The target is a DUF1828 domain-containing protein from Marinospirillum sp.

Target sequence: MNCEDAGALLNLTCKPVTDGLVFLQSPLSLAFDGSGLGAYVQELGNERYRISDNANTLFAAQTFGMASNAKRADQLQQIARSCKVELSDHGELFTVCKAEELPWFLARFMDAMTRIGQACLPRSGQAI

Starting binder: SSKSVYEIYEEFEKILEDYENNGKIDFEKLRELYREFKKRKQNEEAYALMSEIKREFYKLLVQ

Predicted structure:
């Protein structure tokens, strides 16, 4: 099996956005709103790519009234970094990788989104 | 019947203005607008505008 065939087994849907930018849709869903997990992949040149959620993960949680503060933002940053993903100062989850690293970084990125989404779920006052 | 990306962006800005003036956010409206934005995942303008408006909301709500 070649890599192209193996990639097709993951059932990722690729949707072009503009030159050098695509959206990859997975069959997985975020727990708090059931929306599909997906990530943007931007070509940066020199065989580098930027994977981003365009701040969708945290914004979705905020639309349900999730309050954030510096302590919570730091906790979410630590979760993201455990997956080698950064949380920006404007709520964007992102990472940069080389072309050959894309499959591994996409998997870690989806993991980060899932963990962040789980951490944002309301529960006995303990979540986030 | 479908709103343009720019019309949705302006409605987000109005929610931010109302928050600055009154200290309240209409979360039901915010969710409705966000659902409309999510339908436009392949739209380049929506991609750019979503990033910008979400930056403003994040900084406003993180404090």
């Amino acid at each position: 099996m070649n890599c192209e065939d193996a990639g097709a087994l993951l059932n990722l849907t690729c949707k072009p956005v503009t030159d050098g930018l695509v959206f990859l849709q997975s069959p997985l869903s975020l727990a708090f709103d059931g929306s599909g997990l997906g990530a943007y992949v931007q070509e940066l040149g020199n065989e580098r790519y930027r994977i981003s959620d365009n701040a969708n993960t945290l914004f979705a949680a905020q639309t349900f009234g999730m309050a954030s503060n510096a302590k919570r933002a730091d906790q979410l940053q630590q979760i993201a970094r455990s997956c080698k993903v950064e949380l920006s100062d404007h709520g964007e989850l992102f990472t940069v990788c080389k072309a050959e690293e894309l499959p591994w970084f996409l998997a870690r990125f989806m993991d980060a989104m899932t963990r962040i989404g789980q951490a944002c779920l309301p529960r006995s006052g303990q979540a986030i | 019947s479908s709103k343009s990306v720019y019309e949705i962006y302006e409605e987000f800005e109005k929610i931010l203005e109302d928050y600055e003036n009154n200290g309240k956010i209409d979360f039901e409206k915010l969710r409705e607008l966000y659902r409309e934005f999510k339908k436009r995942k392949q739209n380049e303008e929506a991609y750019a505008l979503m990033s910008e408006i979400k930056r403003e909301f994040y900084k406003l709500l993180v404090q």

All structures and binding effects described here come from computational prediction, not from experiments.

## Trial 1: F12D/Y58S

The binder's Phe12, in helix 1, rests on target Phe59, and its Tyr58, in helix 3, lies against target Asp89, His90 and Gly91. With both replaced, predicted affinity falls sharply. The model finds no reliable binding pose. Losing two aromatic rings probably removes too much packing, though their effects can't be separated.

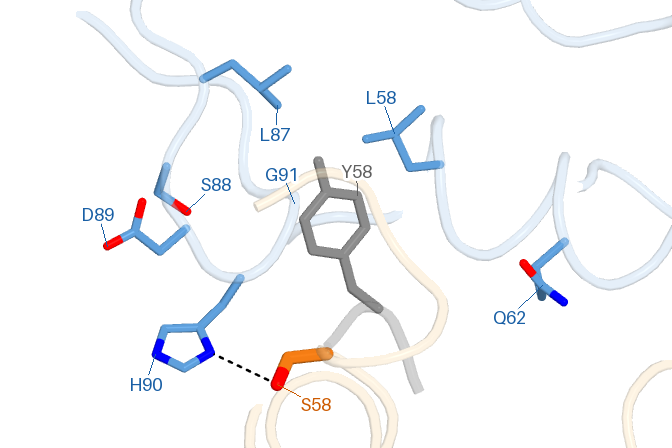
Y58S near target Asp89, His90 and Gly91, with the old side chain gray, the new one orange and target residues blue. In every panel, a dashed line is a polar contact in that particular model; only those that persist from model to model count as bonds in the text.

## Trial 2: K41P

Lys41, in the binder loop between helices 2 and 3, touches target Phe23 and hydrogen-bonds to Gln25 and Tyr40. The proline variant is predicted to bind more tightly and becomes the parent sequence. Pro41 makes no lasting contact, but binder Glu44 and Tyr47 now reach target Val17, while Tyr34 and Gln42 lose some contacts. A stiffer loop may seat helix 3 better.

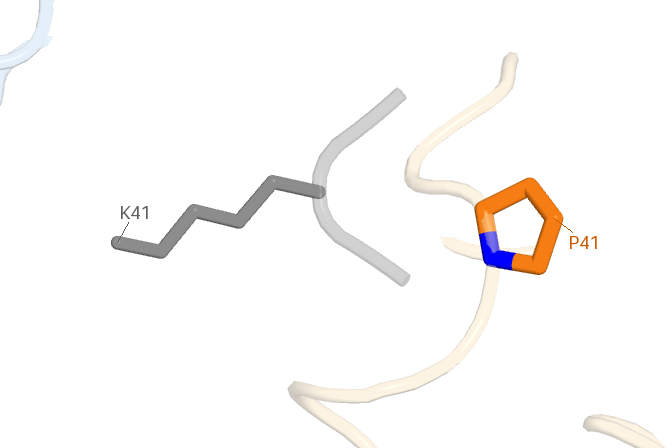
K41P, with the old binder overlaid on the new pose and no target residue close enough to draw.

## Trial 3: R55K/K59D

In binder helix 3, Arg55 leans on target His90, while Lys59 has no consistent partner. This pair comes out ahead in the prediction and is carried forward. Lys55 keeps the His90 contact, and Asp59 adds a hydrogen bond to the same histidine. That bond is a plausible cause, but neither mutation is tested alone.

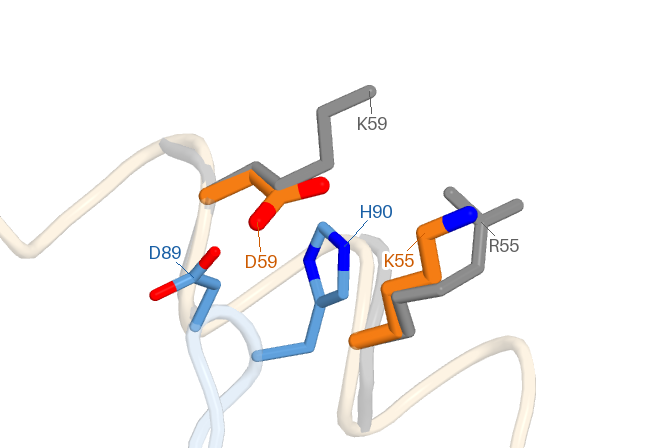
R55K/K59D beside target Asp89 and His90.

## Trial 4: Q42A

The binder's loop residue Gln42 only grazes target Pro16 and Val17. Alanine here is predicted to weaken binding, so it is dropped. It grazes the same two residues, and the contacts don't explain the loss.

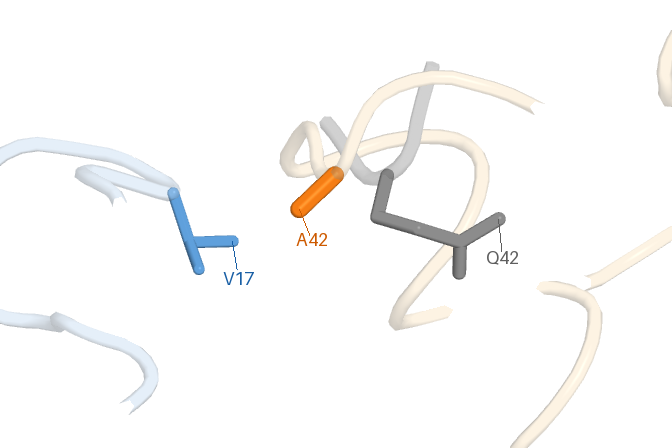
Q42A near target Val17.

## Trial 5: F27Q

Phe27, in binder helix 2, covers target Gln62, Thr63 and Gly65. Predicted affinity falls with glutamine, and the parent sequence stands. Gln27 contacts only Gly65, hydrogen-bonding to its backbone, and binder Leu61 loses target Gln62. In this background, the new bond apparently doesn't repay the lost packing.

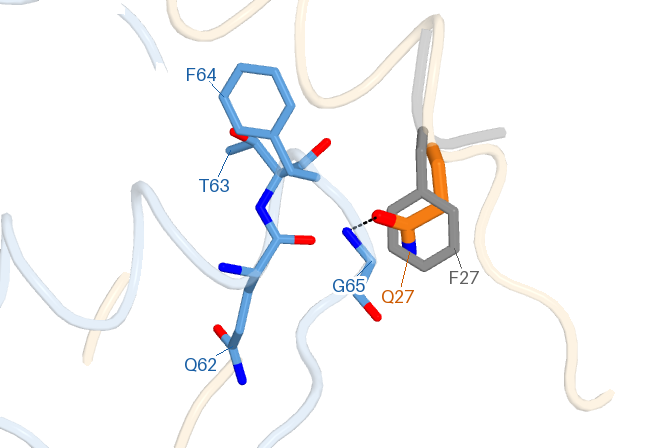
F27Q alongside target Gln62, Thr63, Phe64 and Gly65.

## Trial 6: F57I

The binder's Phe57, in helix 3, sits against target Phe59. The isoleucine version comes out behind in the prediction and is discarded. Ile57 still reaches that ring, but binder Phe12 and Ile53 no longer do. The larger aromatic side chain seems to organize the hydrophobic cluster around it.

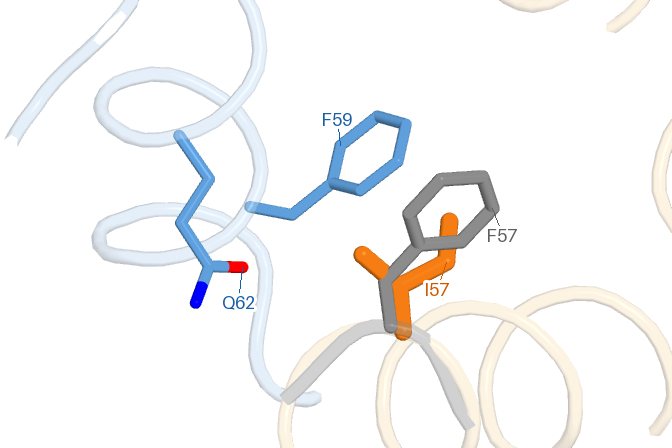
F57I next to target Phe59 and Gln62.

## Trial 7: Q42A/K54R

Binder Gln42 brushes target Pro16 and Val17. Binder Lys54, in helix 3, hydrogen-bonds to the backbone of target Asn54 and lies along Ala55, Asn56 and Phe59. The double mutant is predicted to bind more weakly and is not kept. Arg54 preserves those contacts and adds a hydrogen bond to target Asn56, while Ala42 remains peripheral. Since Q42A was unfavorable alone, arginine need not be at fault.

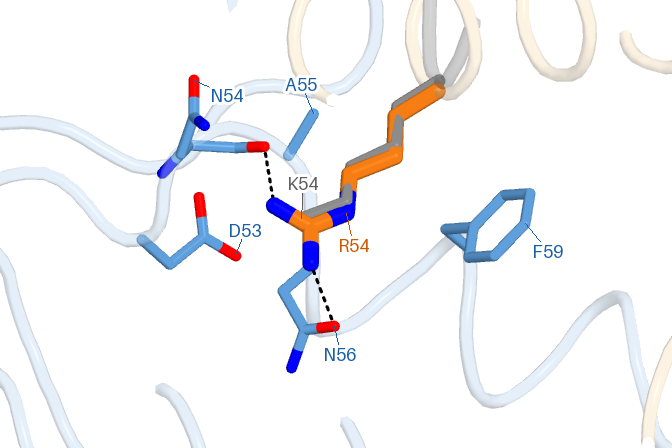
K54R among target Asn54, Ala55, Asn56 and Phe59.

## Trial 8: L30M/K54R

The arginine substitution now accompanies a mutation at binder Leu30, in helix 2, which touches only target Thr63. Together they are predicted to strengthen binding, and both enter the parent sequence. Met30 spans target Phe59, Gln62 and Thr63, while Arg54 repeats the lysine's contacts. Methionine's longer, flexible chain may cover the target helix better, although its contribution isn't isolated.

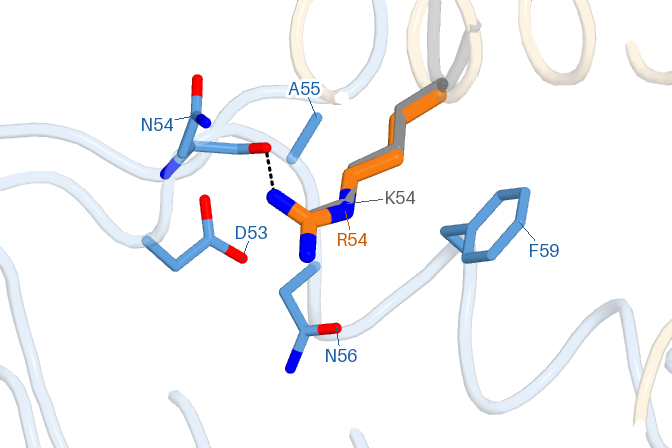
K54R with target Asp53, Asn54, Ala55, Asn56 and Phe59.

## Trial 9: Y34W

Tyr34, in binder helix 2, hydrogen-bonds to target Asn56 and presses against Phe59. With tryptophan, predicted affinity falls, so tyrosine stays. Trp34 retains the Phe59 contact but loses the hydrogen bond, suggesting that the hydroxyl matters more than a bigger ring.

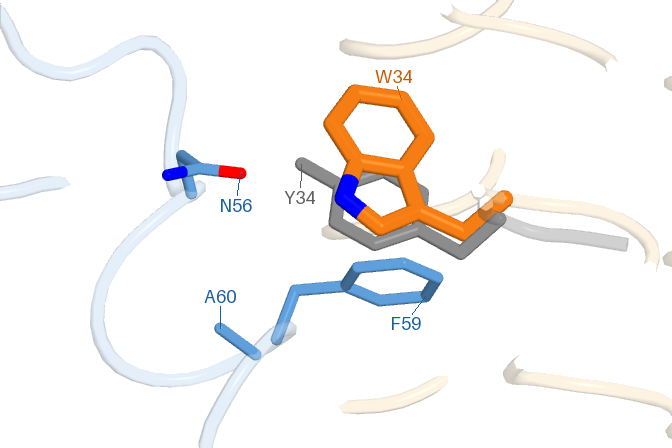
Y34W facing target Asn56, Phe59 and Ala60.

## Trial 10: Y47N/K55W

In binder helix 3, Tyr47 nestles against target Val17, Leu21, Tyr40 and Asn54, and its backbone hydrogen-bonds to Asn54. Binder Lys55 touches target His90 and forms a salt bridge with Glu92. This variant is predicted to bind much more weakly and is rejected. Asn47 reaches only Tyr40, with a hydrogen bond, and Trp55 keeps His90 but cannot form the salt bridge. The lost hydrophobic packing and the lost charge pair could both contribute.

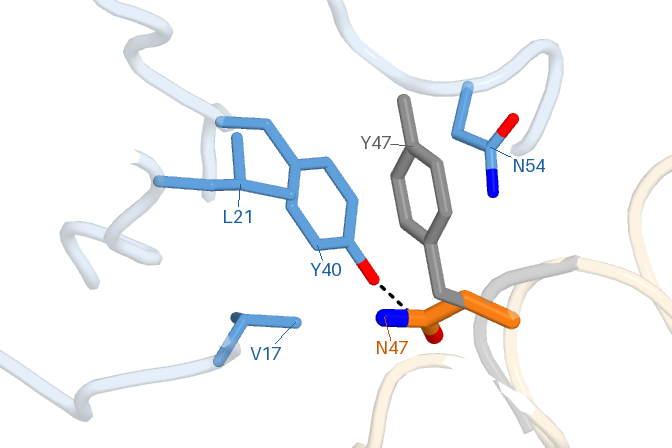
Y47N by target Val17, Leu21, Tyr40 and Asn54.

## Trial 11: D59S/L61Q

Toward the end of binder helix 3, Asp59 hydrogen-bonds to target His90 and Leu61 rests on target Gln62. The pair comes out far behind in the prediction, and neither mutation is retained. Ser59 scarcely reaches the histidine, while Gln61 gains a hydrogen bond to Gln62. Losing the His90 bond may be costly, as may making a nonpolar position polar.

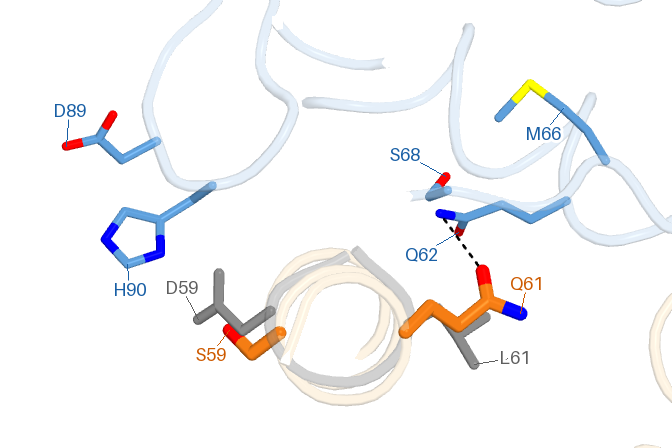
D59S/L61Q with target Gln62, Asp89 and His90.

## Trial 12: R31T/R54L

Binder Arg31, in helix 2, hydrogen-bonds to the backbone of target Thr63 and lies over Thr63 and Phe64. Binder Arg54 similarly bonds to the backbone of target Asn54. Replacing both is predicted to weaken binding, so the arginines remain. Thr31 touches only Phe64, and Leu54 still packs but has no side-chain donor. Binder Phe27 also loses its contacts. The two missing backbone bonds are a likely cause, in unknown proportion.

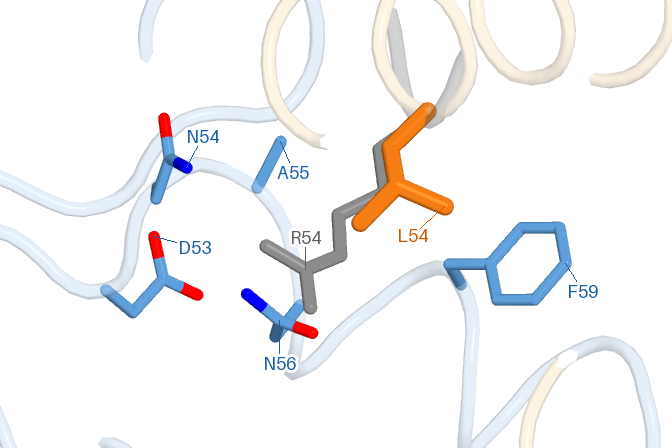
R54L beside target Asn54, Ala55, Asn56 and Phe59.

## Trial 13: L61F

The binder's Leu61 contacts target Gln62. The phenylalanine variant is predicted to bind more weakly and is set aside. Phe61 reaches no new partner, and binder Asp59 stops packing against target His90. Perhaps the extra bulk nudges the end of the helix out of place.

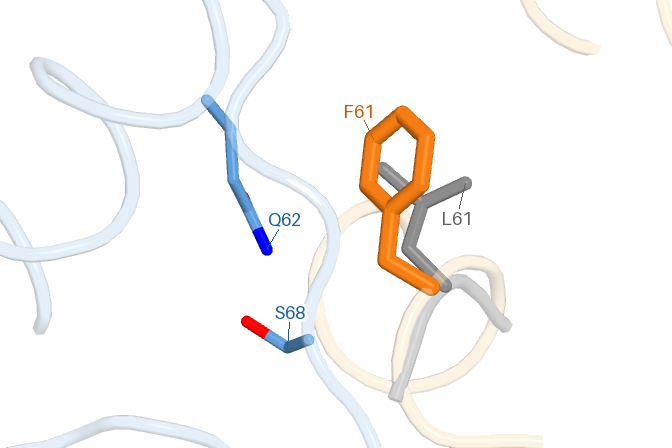
L61F near target Gln62 and Ser68.

## Trial 14: F27Q

Binder Phe27 still covers target Gln62, Thr63 and Gly65, but the parent sequence has acquired L30M/K54R since trial 5. This time predicted affinity rises, and the mutation is kept. Gln27 only skims the target, while binder Tyr34 gains a hydrogen bond to target Asp33 and packing against Asp33 and Ala60. With Met30 covering the nearby surface, the ring may be dispensable, and removing it may let helix 2 settle differently.

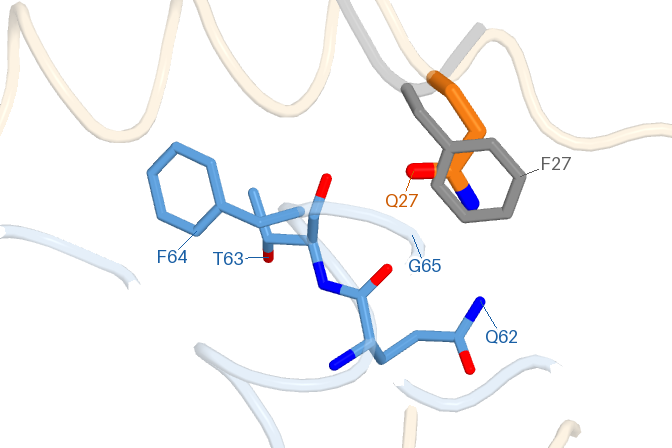
F27Q with target Gln62, Thr63, Phe64 and Gly65.

## Trial 15: V62N

Val62, near the binder's C-terminus, has no persistent contact with the target. Asparagine leaves predicted affinity about the same, and the parent sequence is retained. Asn62 finds no partner either, which fits a position outside the interface.

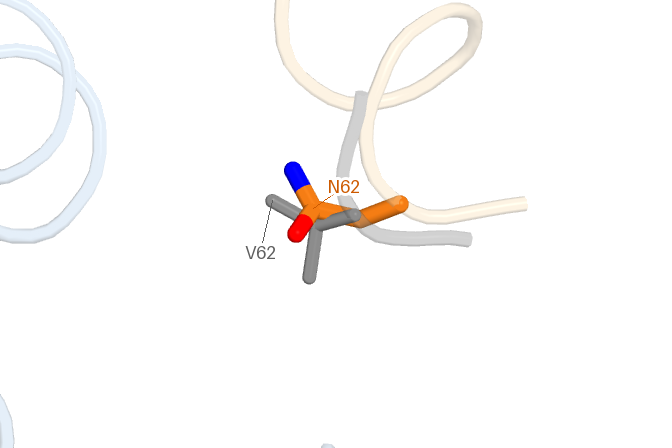
V62N, with no target residue near enough to be shown.

## Trial 16: Q42A/S51G

Binder Gln42 skims target Pro16 and Val17, and binder Ser51, in helix 3, hydrogen-bonds to target Asn54. The pair comes out roughly level in the prediction and is not adopted. Gly51 gives up the hydrogen bond, while Ala42 now touches target Lys15 and binder Lys55 reaches target Ala55. These changes may offset one another.

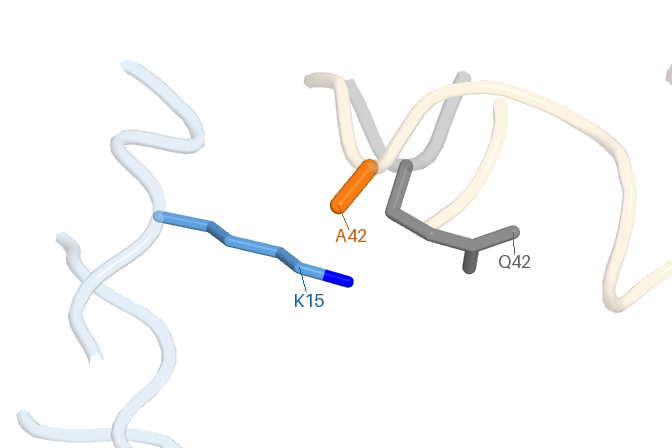
Q42A beside target Lys15.

## The resulting design

The best design is the one from trial 14, carrying F27Q/L30M/K41P/K54R/R55K/K59D. It is predicted to bind much more tightly than the starting binder, with a confidently modelled interface.

Final sequence: SSKSVYEIYEEFEKILEDYENNGKIDQEKMRELYREFKKRPQNEEAYALMSEIRKEFYDLLVQ

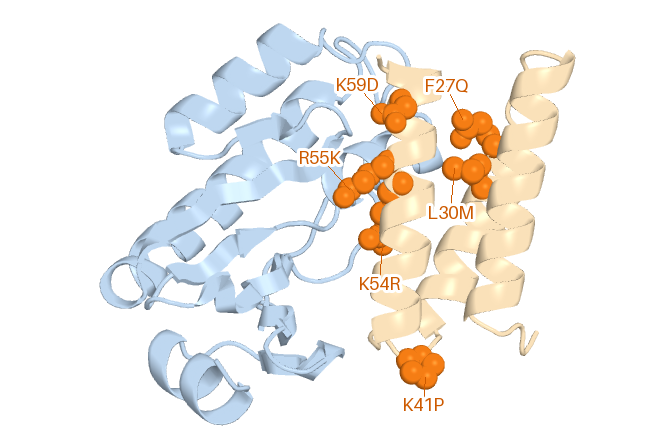
The final complex, with the target pale blue, the binder pale orange and side chains that differ from the start as orange spheres.

## What this target wants

The predictions favor a hydrophobic cluster around target Phe59, supplied by binder Phe12, Met30, Tyr34, Met50, Ile53 and Phe57. Within it, phenylalanine beats isoleucine at 57, and tyrosine, which hydrogen-bonds to target Asp33 and Asn56, beats tryptophan at 34. Two more binder aromatics flank the cluster: Tyr47 on target Val17, Leu21 and Tyr40, and Tyr58 on the target's Asp89–Gly91 stretch. Both were replaced only in double mutants, but those fare very poorly.

Around this core, the favored designs use long hydrogen-bond donors at binder positions 31 and 54 to reach the target backbone at Thr63 and Asn54. Binder Lys55 pairs with target Glu92, and binder Asp59 with target His90. Binder Lys38 and Glu44 also engage target Asp33 and Thr18, though neither was varied. Proline suits binder position 41 and leucine suits 61, while 62 tolerates a polar replacement.

The predictions argue against shrinking the central aromatics, removing the polar anchors or adding bulk at binder positions 34 and 61. At the rim, context matters: glutamine at binder position 27 is favored only once L30M/K54R is present.